Mutations in a minibinder designed against SthD

A tryptophan, the only one in the target sequence, lies between a proline-bearing loop and a patch of strands on the putative fimbrial protein SthD from Enterobacteriaceae. A 70-residue minibinder is modelled with its β-sheet against this site. All structures here are predictions, and every effect on binding comes from a calculation on the interface rather than from an experiment.

Target: MKKTITALIFSGAALCYTGIASAADPVNISVTGRVLASPCVVDTDTVSKQVDLGQAIANNLNQPGGNPIWKDFQLLLTQCPATTQSATATFTGVVDSTDPTAFKNQGTAGNSALQMTNTDHSVIYGNASQMTVAIDNSTRQAIFPLSARIFSPSENATGGTFNAALSVVFTYQ

Starting binder: MKLEINGYKAYLYEYKGILNLEIYLDDDSVLSFHFKKDGNITAYYFDKDGEVLAKINLKKDKKGRLKFSN

Each round mutates the parent sequence, the best binder so far, and is judged against it. Mutations are always in the binder.

Round 1. Y15D replaces a strand 2 tyrosine that hydrogen-bonds to target D99 and rests against I124 and F151. The variant underperforms in silico and is dropped. It has no reliable bound arrangement, probably because aspartate gives up the ring's hydrophobic contact and brings a negative charge near target D99.

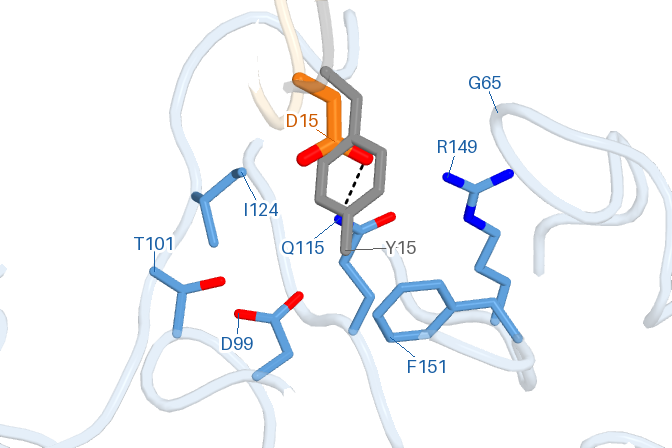
Y15D near target D99, I124 and F151, with the old side chain in gray, the new one in orange and target residues in blue. Throughout, dashed lines are the polar contacts of just the one model drawn; the description keeps to bonds found in a majority of the models.

Round 2. K2S+Y24L alters a strand 1 lysine lying against target T119 and D120, and a strand 3 tyrosine that hydrogen-bonds to the backbone of target P68. The modelled interaction gets weaker, so the parent sequence stays. The binder's placement becomes uncertain. Serine has less reach and leucine lacks a hydroxyl, and either loss could be responsible.

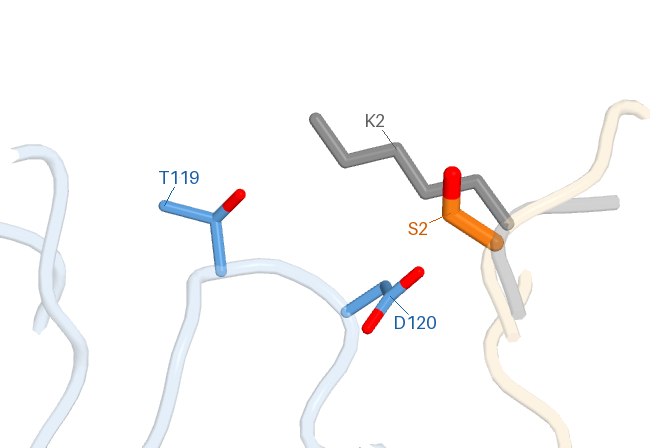
K2S beside target T119 and D120.

Round 3. Y13Q+H34Y changes a strand 2 tyrosine that contacts target W70 and H121 and hydrogen-bonds to R149, along with a strand 4 histidine touching target G65. By the model, the variant is far more likely to bind, and it becomes the parent sequence. Q13 contacts and hydrogen-bonds to target H121, while Y34 lies on target Q63 and G65 and bonds to the G66 backbone. Binder E22 gains a salt bridge with target R149. The slimmer glutamine may make room for that pairing, and tyrosine may suit the exposed backbone of the glycines, but their contributions cannot be separated.

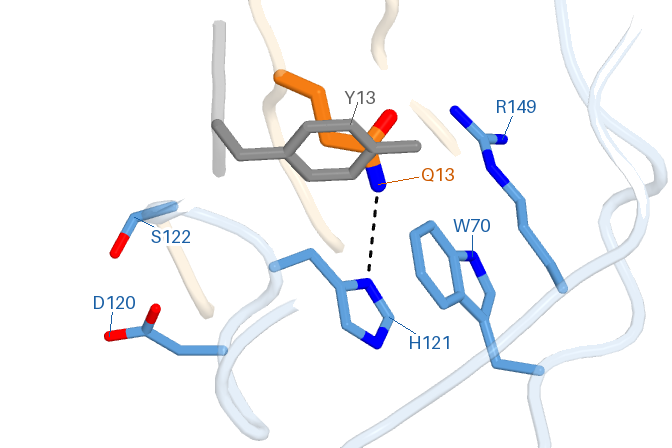
Y13Q among target W70, H121 and R149.

Round 4. M1Y+Y15H replaces the first residue, whose backbone pairs with that of target D120, and the tyrosine that now touches target P64, D99 and F151 and hydrogen-bonds to D99. The modelled interaction gets much weaker, and the pair is discarded. No dependable complex emerges to show which mutation is the cause.

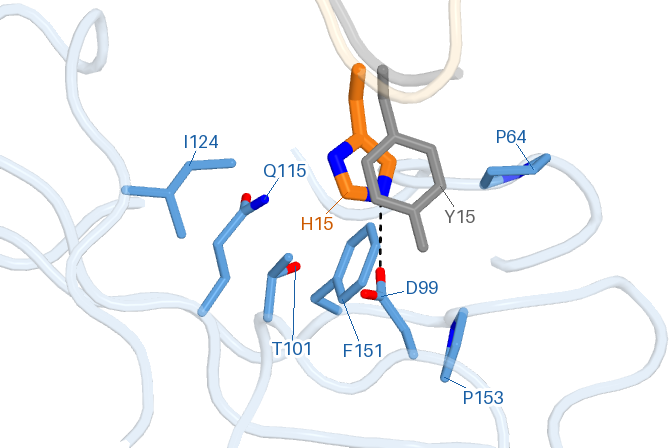
Y15H near target P64, D99 and F151.

Round 5. Y11N+Y24Q exchanges two tyrosines for amides. Y11, on strand 2, covers target D120 and H121, and Y24 bonds to the target P68 backbone. This variant underperforms badly in silico and is set aside. The model cannot place it with confidence. Amides can still hydrogen-bond, so the missing reach or flat surface of the rings may matter at one or both positions.

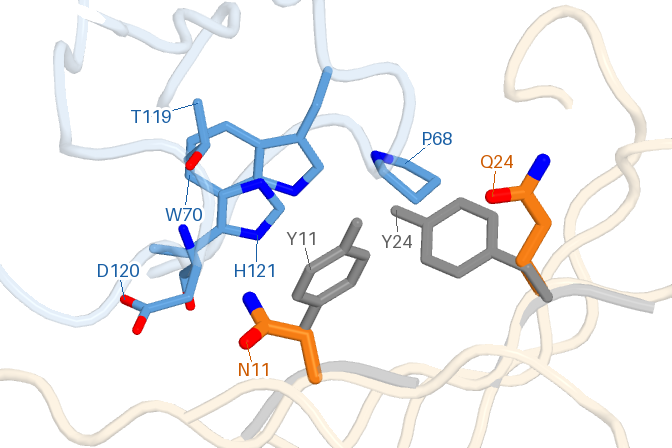
Y11N+Y24Q, overlaid on the parent's pose, near target P68, D120 and H121.

Round 6. Y15D+E51Q removes the tyrosine lying against target P64, D99 and F151 and neutralizes a loop glutamate touching target I57. Binding is much less likely, by the model, and the parent sequence is retained. There is no convincing bound structure. Since Y15D also lost on its own in round 1, repulsion from target D99 is a plausible cause, although E51Q may contribute.

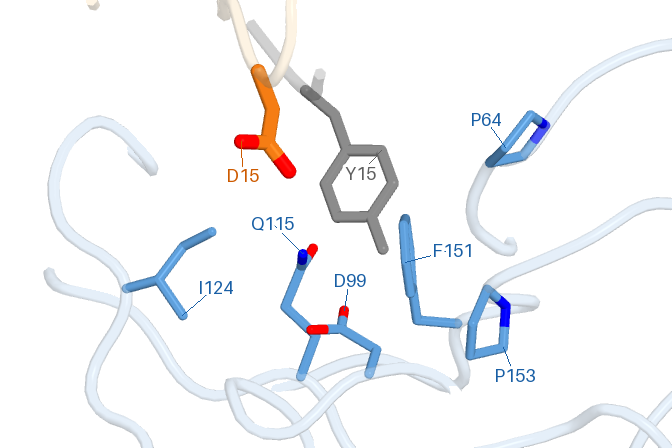
Y15D, overlaid on the parent's pose, near target D99, I124 and F151.

Round 7. Y15F+D49N takes the hydroxyl from the tyrosine bonded to target D99, and the charge from a loop aspartate that only grazes target I57 and I69. The modelled interaction weakens sharply, and neither mutation is kept. The binder finds no settled position. Phenylalanine cannot donate a hydrogen bond to target D99, which suggests that a ring alone is insufficient, though D49N is not tested separately.

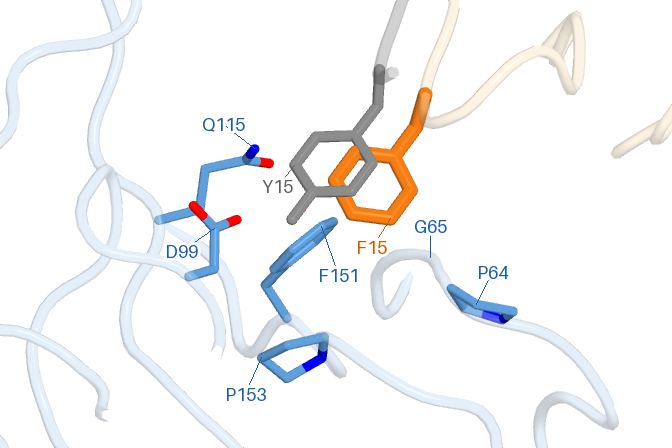
Y15F near target P64, D99 and F151.

Round 8. K16M+F46W changes a loop lysine that by now has no consistent target contact, and a strand 5 phenylalanine resting on target P68. The variant outperforms in silico and is adopted as the parent sequence. W46 keeps the proline contact and extends to target L61 and N67, whereas M16 has no lasting partner. Binder Q13 shifts its hydrogen bond from target H121 to R149. Wider coverage of the loop by the indole is the likelier explanation, but the two mutations are only seen together.

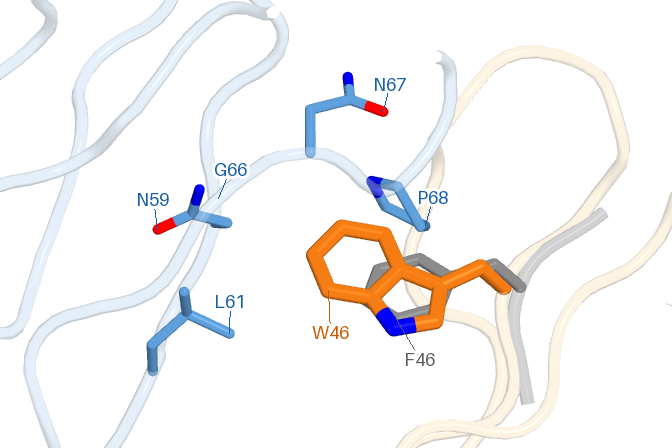
F46W beside target L61, N67 and P68.

Round 9. M1F+Q13E alters the methionine paired with the target D120 backbone and the glutamine that touches target H121 and bonds to R149. The model rates this variant far less likely to bind, so it is rejected. E13 forms a salt bridge with target R149, but F1 has no stable contact, and binder E22 loses its hydrogen bond to target W70. A second acid may compete with E22 around the arginine, or the aromatic first residue may disturb the backbone pairing.

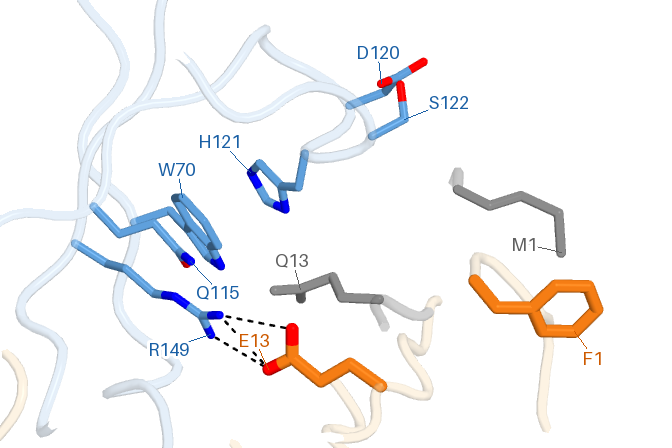
Q13E+M1F near target W70, D120, H121 and R149.

Round 10. Y34W+T42S enlarges the tyrosine that lies on target Q63 and G65 and bonds to the G66 backbone, and trims a strand 5 threonine bonded to target Q63. The pair underperforms by a wide margin in silico and is not carried forward. Its bound arrangement is unresolved. Tryptophan may fit poorly where the tyrosine meets the backbone, and serine favors a strand less than threonine does.

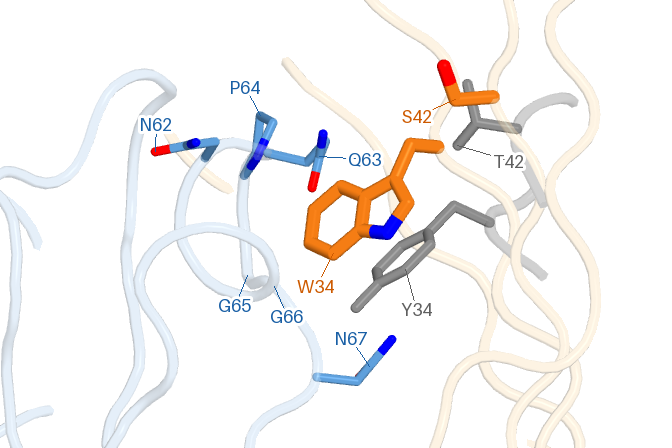
Y34W+T42S against target Q63, G65 and G66.

Round 11. Y15H alone replaces the tyrosine that contacts target P64, D99 and F151 and hydrogen-bonds to D99. The modelled interaction gets stronger, making this the new parent sequence. H15 preserves the bond to target D99 and nestles against T101, I124 and F151. Binder Q13 adds hydrogen bonds to target Q115 and the H121 backbone, and binder M16 reaches target P64. Histidine offers both a ring and a donor in less space, which probably lets its neighbors settle. The loss in round 4 may therefore reflect M1Y, or the absence then of K16M+F46W.

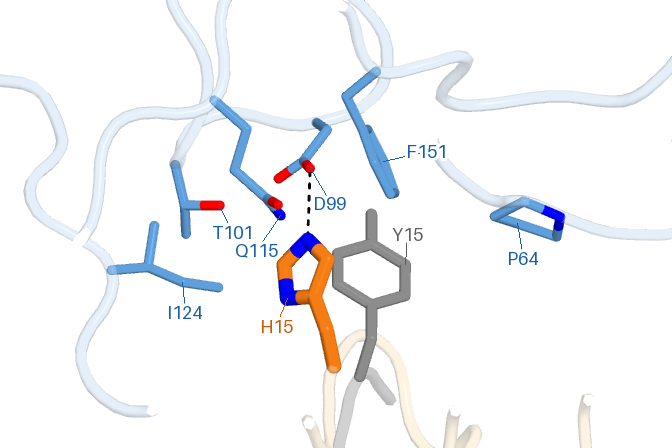
Y15H among target D99, T101, I124 and F151.

Round 12. Y24R+Y34L replaces the tyrosine that rests on target P68 and bonds to its backbone, and the one that lies on target Q63 and G65 and bonds to G66. In silico the variant underperforms heavily, leaving the parent sequence in place. R24 keeps the backbone bond but no longer packs against the proline. L34 touches target Q63 and G66 without a hydrogen bond, and binder H15 and M16 lose contact with target F151. Each replacement seems to supply only half of what tyrosine provides.

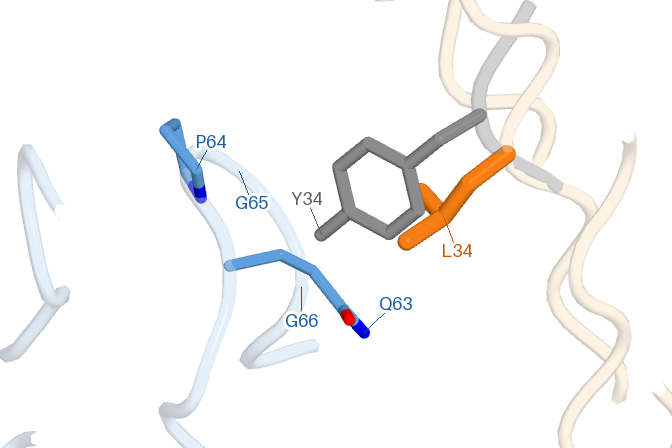
Y34L beside target Q63, G65 and G66.

Round 13. Y24W puts a larger ring in place of the tyrosine that both covers and hydrogen-bonds to target P68. The variant is much less likely to bind, by the model, and is dropped. No trustworthy complex is obtained. The indole is wider and carries its donor at a different position, so it probably cannot reproduce the tyrosine's fit.

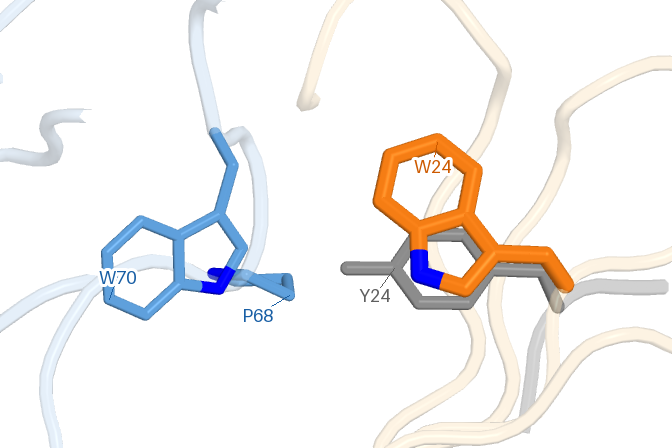
Y24W near target P68 and W70.

Round 14. I18W+V52I enlarges a strand 3 isoleucine lying against target Q63 and P64, and a loop valine that no longer has a regular target partner. The modelled interaction becomes far weaker, and the parent sequence stands. The binder's position is ill-defined. Crowding of the target loop by W18 is a reasonable guess, though V52I cannot be excluded.

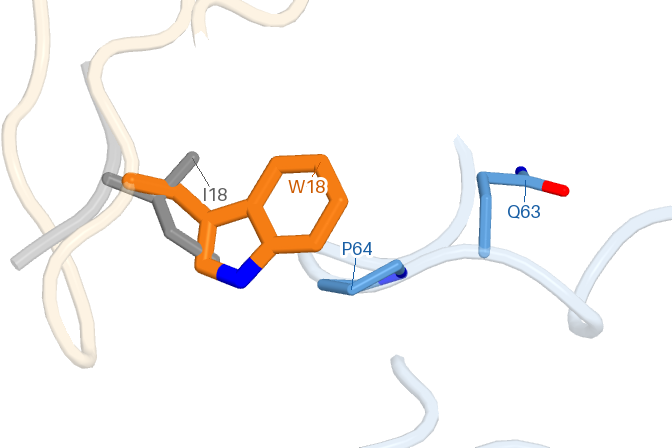
I18W beside target Q63 and P64.

Round 15. V30R replaces a strand 4 valine in contact with target P68. It underperforms markedly in silico and is discarded. No credible bound structure results, possibly because a long, charged side chain is hard to accommodate where binder Y24 and W46 also meet the proline.

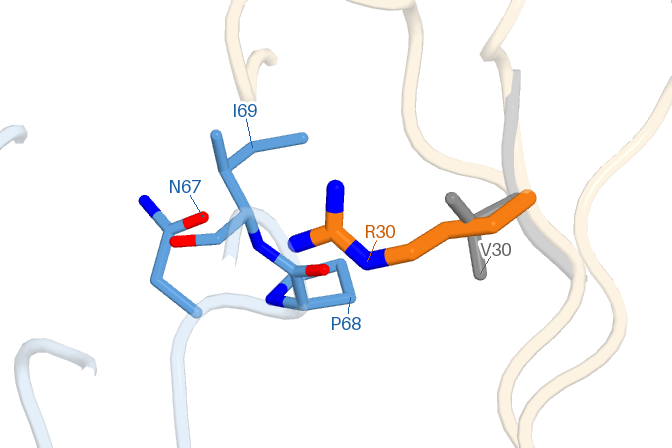
V30R, overlaid on the parent's pose, near target N67, P68 and I69.

The best design overall is that of round 11, carrying Y13Q+Y15H+K16M+H34Y+F46W. Its interface is predicted with confidence, and by the model it is far more likely to bind than the starting binder.

Final binder: MKLEINGYKAYLQEHMGILNLEIYLDDDSVLSFYFKKDGNITAYYWDKDGEVLAKINLKKDKKGRLKFSN

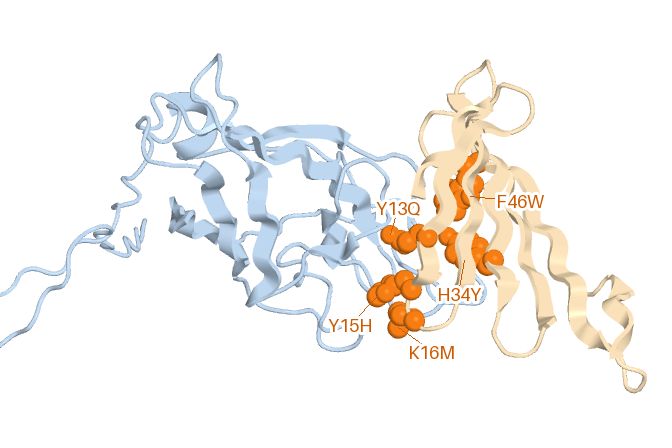
The final complex, with the target in pale blue, the binder in pale orange and side chains that differ from the start as orange spheres.

The predictions favor a binder that closely covers the target loop from L61 to P68. Around target P68, that means tyrosine at binder position 24, a small hydrophobic residue at 30 and a broad ring at 46. Binder Y34 supplies both a ring and a backbone hydrogen bond at the loop's glycines, while I18 and T42 meet target Q63.

On the neighboring patch, the model prefers a compact ring with a donor at binder position 15, spanning target D99, I124 and F151. Neutral Q13 and acidic E22 of the binder share target R149, with E22 also bonded to target W70. Binder Y11 covers target D120 and H121, and M1 pairs with the D120 backbone.

The clearest things to avoid, on these predictions, are aspartate at binder position 15, tryptophan at 24 and arginine at 30. An aromatic at 1, glutamate at 13, phenylalanine at 15, tryptophan at 18 and the replacements tried for Y11 and Y34 also look unfavorable, though each appears only alongside another mutation.